Engineer: The target is a WYL domain-containing protein from Arcobacteraceae: MNIELRFLQKAIEDKNFINFTYENQKLSKIKPLKLIEEEGVYTLKTHNNTYDFDKIKRLQISKEKF

The starting nanobody, numbered sequentially, is: QLQLVETGGGLVKPGGSLRLSCVVSGFTFGVEDTAWVRQAPGKELEWVSDIRWKDGKKYYADSVKGRFTISTDNAKNTLYLQMSSLKPEDTAVYYCARLEYVEDYPPLYWGQGTQVTVSS

Here is the predicted structure of the unmutated complex.
């Protein structure tokens, strides 16, 4: 398992906000809600959006909780 | 200043055992939200194991479950990885890593690493 993927799992479990870059756009203070796996492909669900994990860059886990 | 120092690597035959240590220094403590990761030659960094400081819950990659055991000794500021039933595919540089959030950057603090070689 990729280490960033593992850290994303932990952020979902612990309800930490995350920051990341997606398709060259910096996103901050995002609530990671669920990680969906289908045949080795991971998708992050948030309230209003989904993100392809392969396109998530510079993932940061905030100490701040939601 | 914060430092992480891994030790305990070496050359071992398949089926053998090693115990890795990661000593954290620089202050505050501790081993909370820390992980073991590894990188085999020419491969991407792979997560191996971590321990959740709040409740001590331990997590392992499927490739090492039943063979590796993570533990801590808070009095010594040390994280351990007990490796048993070692296989050639466990050959890698092993790092301990600490998650720490910095608003502008993702600091994953690592030591220098310790080489584990599993070979006949």
């Amino acid at each position: 398992m990729n280490i960033e993927l593992r850290f994303l799992q932990k952020a979902i479990e612990d309800k930490n906000f995350i920051n990341f870059t997606y398709e060259n756009q910096k996103l901050s203070k995002i609530k990671p809600l669920k990680l969906i796996e289908e045949e080795g492909v991971y998708t992050l669900k948030t309230h209003n959006n989904t993100y392809d994990f392969d396109k998530i860059k510079r993932l940061q886990i905030s100490k701040e909780k939601f | 200043q914060l430092q992480l120092v891994e030790t305990g690597g070496g050359l071992v035959k398949p089926g053998g055992s090693l115990r890795l240590s990661c000593v954290v220094s620089g202050f505050t403590f501790g081993v909370e939200d820390t992980a073991w990761v590894r990188q085999a030659p020419g491969k991407e960094l792979e997560w191996v194991s971590d321990i959740r400081w709040k409740d001590g819950k331990k997590y392992y990659a499927d490739s090492v479950k039943g063979r590796f055991t993570i533990s801590t000794d808070n009095a010594k500021n040390t994280l351990y990885l007990q490796m048993s039933s070692l296989k050639p595919e466990d050959t890698a540089v092993y790092y301990c890593a600490r998650l720490e959030y910095v608003e502008d950057y993702p600091p994953l603090y690592w030591g220098q690493g310790t080489q584990v070689t599993v070979s006949s």

Analyst: None of these binders has been made or tested; all structures and binding effects are predictions.

Engineer: What does Asp50→Glu/Asp104→Asn/Tyr105→Phe/Leu108→Ala do to the binder?

Analyst: Of these, only Asp50 in CDR2 engages the target, through a salt bridge to its Arg6. The variant is predicted to be neutral. Glu50 bridges target Arg6 and Lys10, and Phe105 meets target Glu4, Phe7 and Leu59. Binder Arg52 nears those same positive residues, perhaps cancelling any benefit.

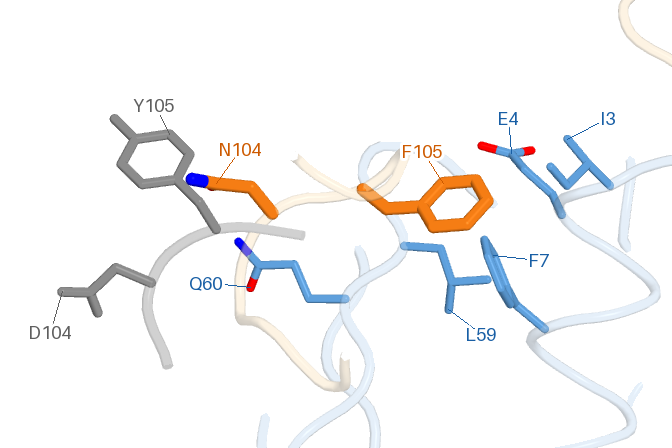
Tyr105→Phe/Asp104→Asn near target Glu4, Phe7 and Gln60, with old side chains gray, new ones orange and target residues blue. Only one of the repeated predictions is pictured each time, with dashes for its possible hydrogen bonds; the text counts only contacts that most of the models share.

Engineer: And Asp33→Tyr/Tyr101→Trp?

Analyst: Asp33 in CDR1 grazes target Lys10, while Tyr101 in CDR3 rests against target Ile61 and Ser62. Predicted affinity is essentially unchanged. Tyr33 adds a hydrogen bond to target Asp14, but Trp101 keeps only Ile61, possibly an even trade.

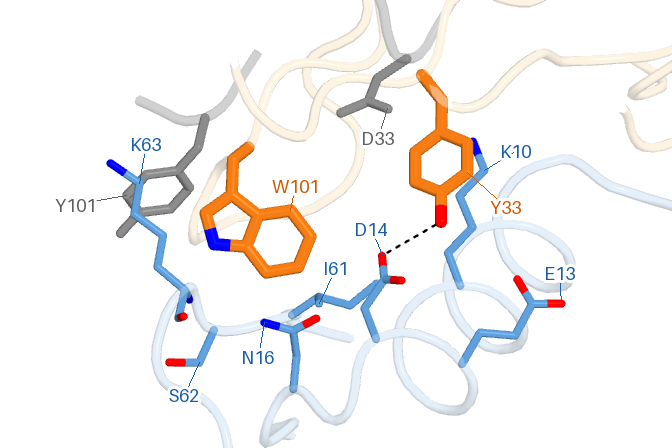
Tyr101→Trp/Asp33→Tyr with target Lys10, Asp14 and Ile61.

Engineer: What about Asp33→Phe/Asp50→Asn/Arg52→Gly/Asp104→Pro?

Analyst: Asp50 and Arg52 form salt bridges with target Arg6 and Asp14, respectively. Predicted affinity falls, and no reliable pose emerges. Removing both CDR2 charges is a plausible cause.

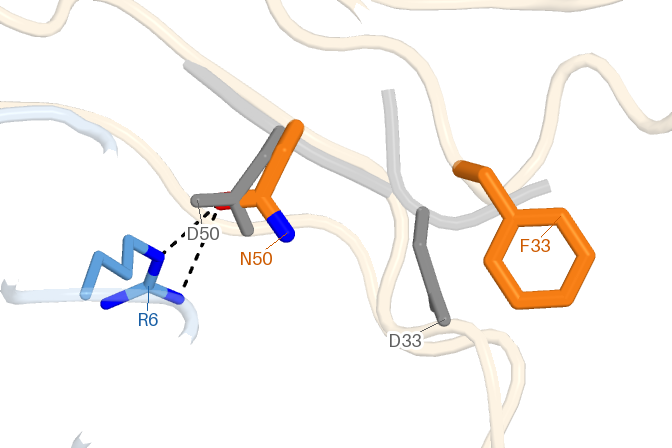
Asp33→Phe/Asp50→Asn with target Arg6.

Engineer: How does Asp104→Glu/Pro106→Leu fare?

Analyst: Neither original CDR3 residue holds a steady contact. The pair is predicted to be neutral. Leu106 lies against target Glu4, Phe7, Leu59 and Ile61 and bonds to the Leu59 backbone, so the contacts don't explain the lack of benefit.

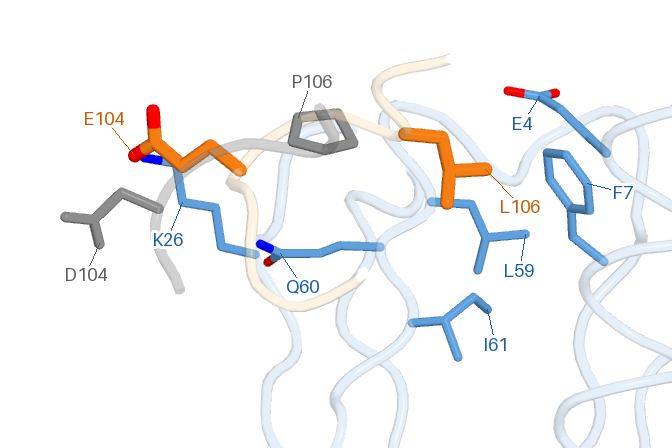
Pro106→Leu/Asp104→Glu near target Phe7, Leu59, Gln60 and Ile61.

Engineer: And Asp50→Ile/Tyr101→Trp/Pro106→Gln/Leu108→Pro?

Analyst: Asp50 pairs with target Arg6, and Tyr101 touches target Ile61 and Ser62. This is a predicted loss, and the binder cannot be placed with confidence. The missing acid may matter, as may moving a proline within CDR3.

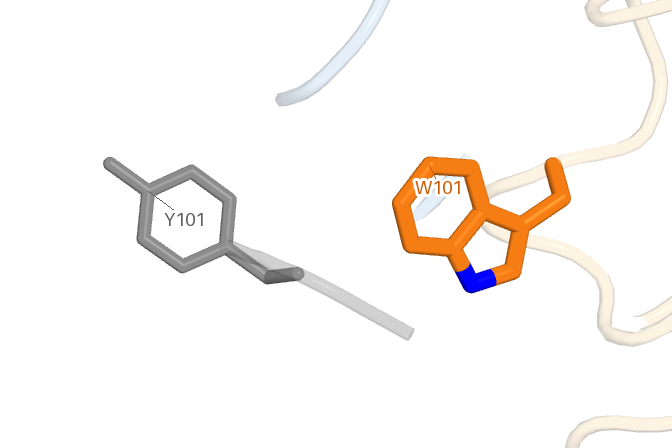
Tyr101→Trp, with no target residue near enough to draw.

Engineer: What happens with Tyr101→Trp/Asp104→Glu/Pro106→Leu/Pro107→Trp?

Analyst: Among these, only Tyr101 has steady partners, target Ile61 and Ser62. The predicted gain is large, and this becomes the baseline. The pose shifts: Trp101 spans target Ile61 to Lys63, while Glu104 and Leu106 form backbone hydrogen bonds with Lys63 and Ile61. Glu104 also bonds to target Ser62, and binder Tyr105 to target Asn19.

Trp107 has no stable contact, yet the other substitutions have all appeared in neutral variants. Removing both prolines may free CDR3 to pair with the target's backbone, though no single substitution can take the credit.

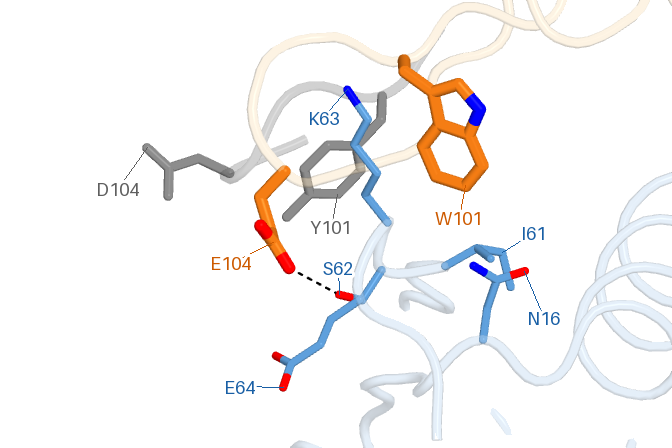
Tyr101→Trp/Asp104→Glu beside target Ile61 through Glu64.

Engineer: From there, what about Glu104→Asp/Tyr105→Trp?

Analyst: Glu104 bonds to target Ser62 and Lys63 but sits near the like-charged Glu64; Tyr105 contacts target Asn19, Gln60 and Ser62. Predicted affinity holds level. The hydrogen bonds to Ser62 and Asn19 disappear, perhaps offset by less repulsion and by Trp105 also covering target Ile61.

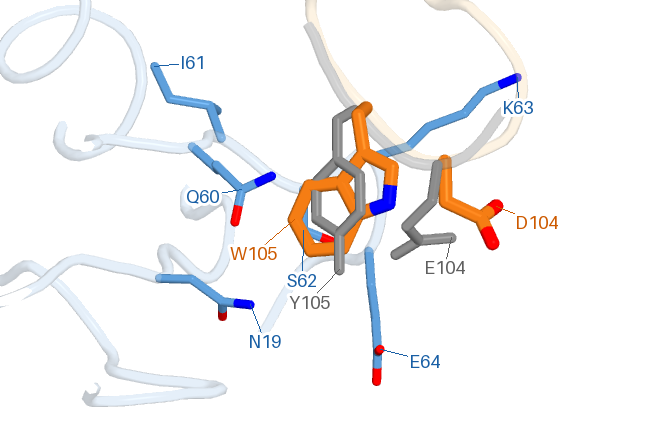
Tyr105→Trp/Glu104→Asp with target Asn19 and Gln60 through Glu64.

Engineer: And Glu103→Trp/Tyr105→Thr?

Analyst: Glu103 only brushes target Lys63, while Tyr105 bonds to target Asn19 and covers Gln60 and Ser62. Predicted affinity is lower. Trp103 finds no partner, Thr105 scarcely reaches the target, and binder Glu104 loses its Ser62 bond. Threonine is probably too small to replace the ring.

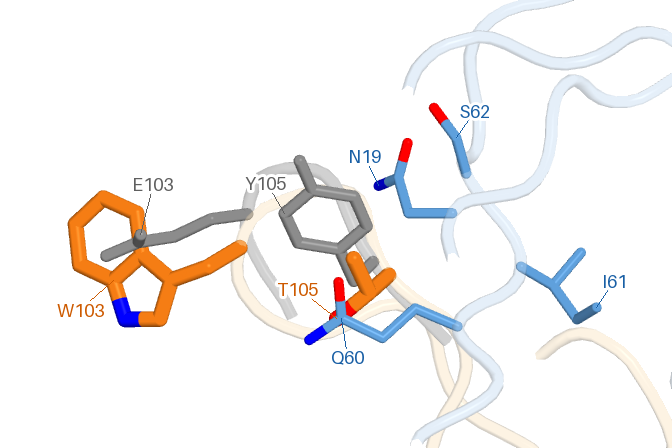
Tyr105→Thr/Glu103→Trp with target Asn19, Gln60 and Ser62.

Engineer: What does Asp50→Gly/Leu99→Phe/Glu104→Asp/Tyr105→Phe do?

Analyst: On the target, Asp50 engages Arg6, Leu99 Phe7, Glu104 Ser62 and Lys63, and Tyr105 Asn19, Gln60 and Ser62. Predicted affinity falls sharply. Phe99 reaches target Lys10 and Asp104 gains a salt bridge to Lys63, but losing the Arg6 bridge and the hydrogen bonds to Ser62 and Asn19 likely outweighs that.

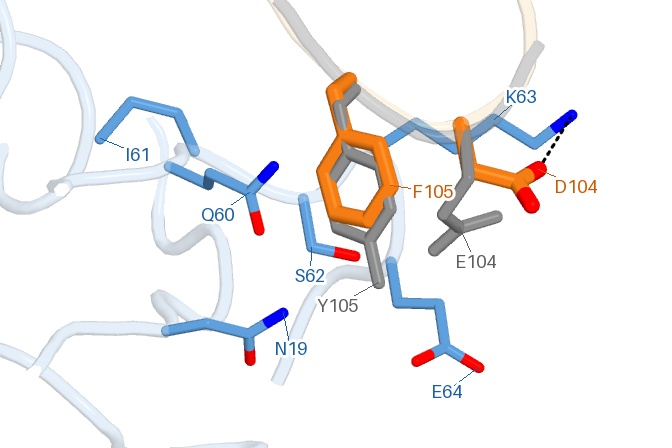
Tyr105→Phe/Glu104→Asp near target Asn19, Ser62 and Lys63.

Engineer: How about Glu32→Arg/Glu104→Leu/Tyr105→Ala/Leu106→Phe?

Analyst: Glu32 in CDR1 sits near the like-charged target Asp14, and the other three line target Gln60 to Lys63. The variant is predicted to be strongly deleterious. There is no dependable pose, but replacing three adjacent contact residues plausibly undoes the CDR3 pairing.

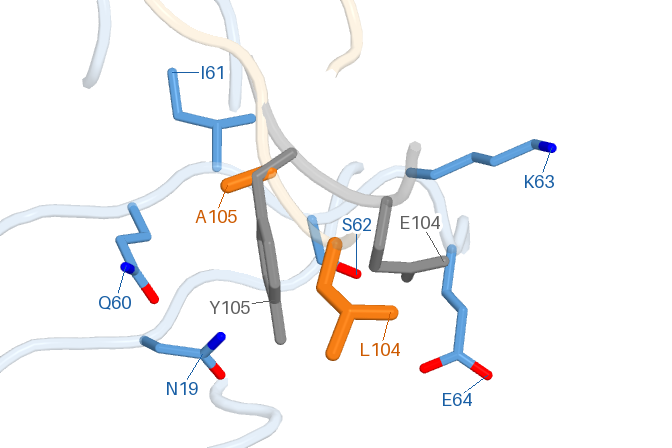
Glu104→Leu/Tyr105→Ala with target Asn19 and Gln60 through Glu64.

Engineer: And Phe29→Tyr/Arg52→Lys/Glu103→Gly/Tyr105→Trp?

Analyst: Phe29 has no steady partner, Arg52 pairs with target Asp14, Glu103 grazes target Lys63, and Tyr105 meets target Asn19, Gln60 and Ser62. Predicted affinity rises, making this the baseline. Lys52 keeps the salt bridge, and Trp105 extends over target Ile61 too. The larger ring may help, with Gly103 letting the loop settle, but Trp105 is neutral alongside Asp104, so its share is uncertain.

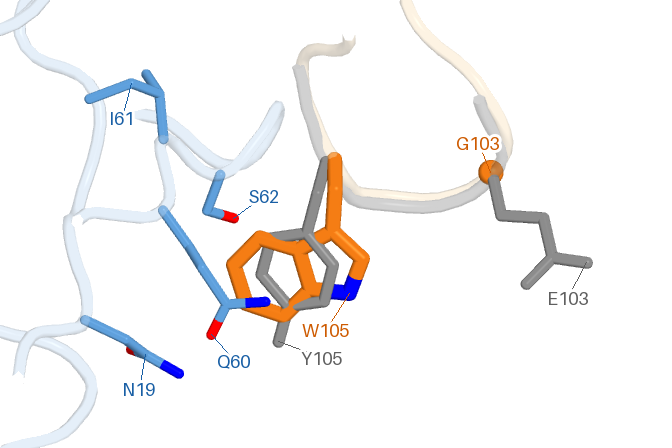
Tyr105→Trp/Glu103→Gly beside target Asn19 and Gln60 through Ser62.

Engineer: What comes of Asp50→Tyr/Gly103→Tyr/Trp105→Val/Leu108→Phe?

Analyst: Asp50 bridges target Arg6, Gly103 skims target Lys63, Trp105 covers target Asn19 and Gln60 to Ser62, and Leu108 touches target Phe7. The result is a large predicted loss. Tyr50 hardly meets Arg6, Val105 retains only Gln60, and framework Trp47 loses its backbone bond to target Met1. These losses probably overwhelm Phe108's added contact with target Ile3.

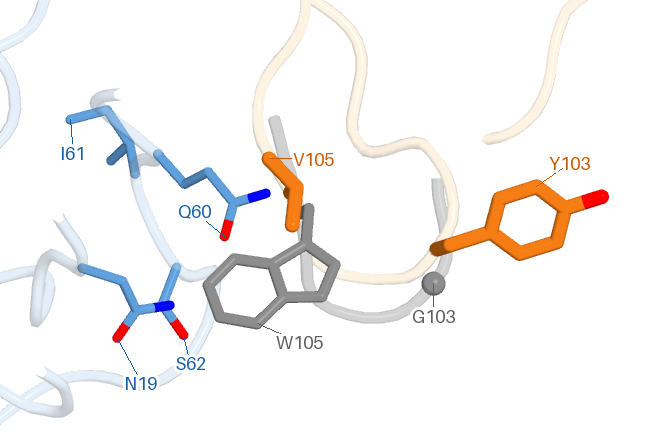
Trp105→Val/Gly103→Tyr beside target Asn19 and Gln60 through Ser62.

Engineer: And Gly30→Asp/Asp33→Tyr/Trp107→Phe/Leu108→Met?

Analyst: Asp33 now has a salt bridge to target Lys10, and Leu108 leans on target Phe7; the others lack steady contacts. Predicted affinity stays about the same. Asp30 pairs with target Lys63, Tyr33 trades the Lys10 bridge for a hydrogen bond to target Asp14, and Met108 keeps Phe7. The exchanges seem to balance.

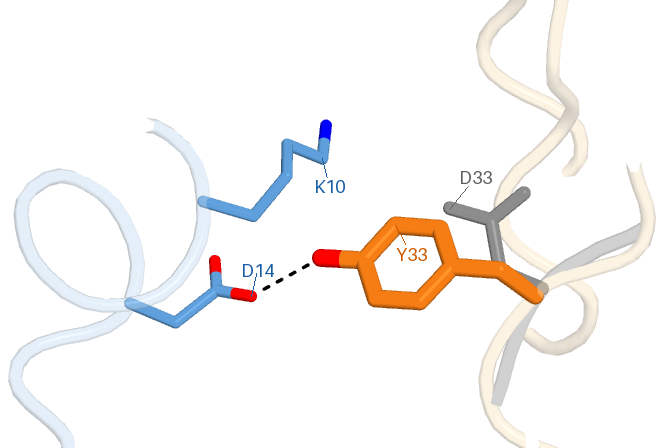
Asp33→Tyr with target Lys10 and Asp14.

Engineer: What about Trp107→His/Leu108→Tyr?

Analyst: Trp107 has no lasting contact, and Leu108 touches target Phe7. The pair is predicted to be beneficial and joins the baseline. Tyr108 covers both Ile3 and Phe7 on the target helix, binder Leu106 also reaches Phe7, and binder Asp50 adds a bridge to target Lys10. Fuller burial of this hydrophobic patch is the likely reason, although His107 could contribute indirectly.

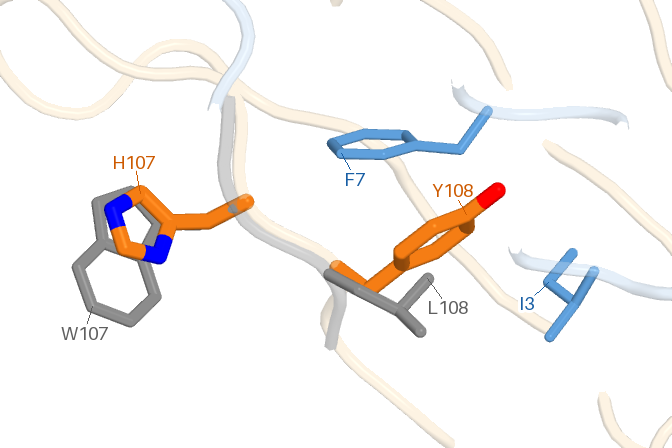
Leu108→Tyr/Trp107→His with target Ile3 and Phe7.

Engineer: How does Glu32→Pro/Asp33→Tyr/Lys54→Ser/Tyr108→Met compare?

Analyst: Glu32 lies near target Asp14, Asp33 bridges target Lys10, Lys54 has no steady partner, and Tyr108 covers target Ile3 and Phe7. Predicted affinity is lower. Met108 keeps both partners, and Tyr33 again swaps its salt bridge for an Asp14 hydrogen bond. The contacts leave the cause unclear; proline may distort CDR1, or methionine may fit less snugly.

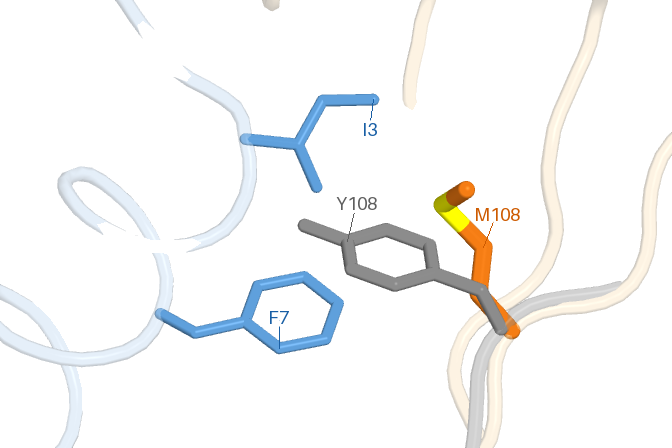
Tyr108→Met with target Ile3 and Phe7.

Engineer: And Leu99→Pro/Tyr108→Arg?

Analyst: Leu99 sits against target Phe7 and Lys10, and Tyr108 against target Ile3 and Phe7. This is predicted to be deleterious. Pro99 keeps only Phe7, while Arg108 gives up Ile3 for a salt bridge to target Glu4 and a hydrogen bond to target Leu59. Binder Leu45 and Leu106 also lose helix contacts, suggesting that the polar bonds cannot repay the lost packing.

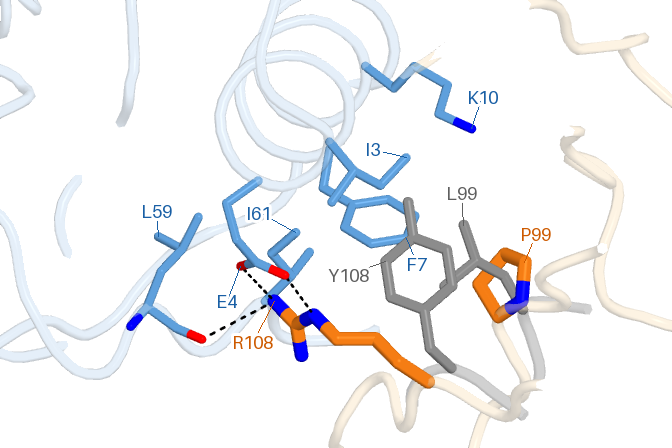
Tyr108→Arg/Leu99→Pro near target Ile3, Glu4, Phe7 and Lys10.

Engineer: Which design comes out best overall?

Analyst: The baseline that adds Trp107→His/Leu108→Tyr, with far higher predicted affinity than the start: QLQLVETGGGLVKPGGSLRLSCVVSGFTYGVEDTAWVRQAPGKELEWVSDIKWKDGKKYYADSVKGRFTISTDNAKNTLYLQMSSLKPEDTAVYYCARLEWVGEWLHYYWGQGTQVTVSS

Altogether it carries Phe29→Tyr/Arg52→Lys/Tyr101→Trp/Glu103→Gly/Asp104→Glu/Tyr105→Trp/Pro106→Leu/Pro107→His/Leu108→Tyr, and its interface is modelled with confidence.

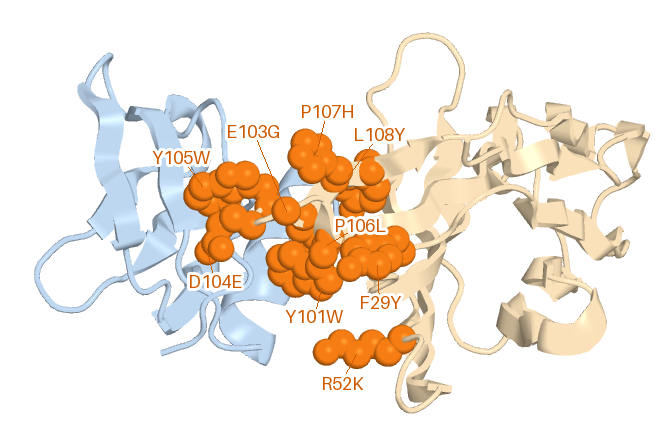
The whole final complex, target pale blue and binder pale orange, with side chains that differ from the start as orange spheres.

Engineer: So what does this target want from a binder?

Analyst: The predictions favor hydrophobic cover for target Ile3 and Phe7, supplied by framework Val37, Leu45 and Trp47 and by CDR3 Leu99, Leu106 and Tyr108. They favor complementary charges along the same helix: binder acids at 33 and 50 for target Lys10 and Arg6, and a base at 52 for target Asp14. They also favor CDR3 backbone pairing with target Ile61 and Lys63 through binder 106 and 104, supported by large aromatics at 101 and 105.

Because substitutions come in groups, individual effects are inferred. Still, every variant that removes the acid at binder position 50, puts a small residue at 105 or replaces Leu99 is a predicted loss. Those changes look best avoided, as does keeping the proline pair at 106 and 107.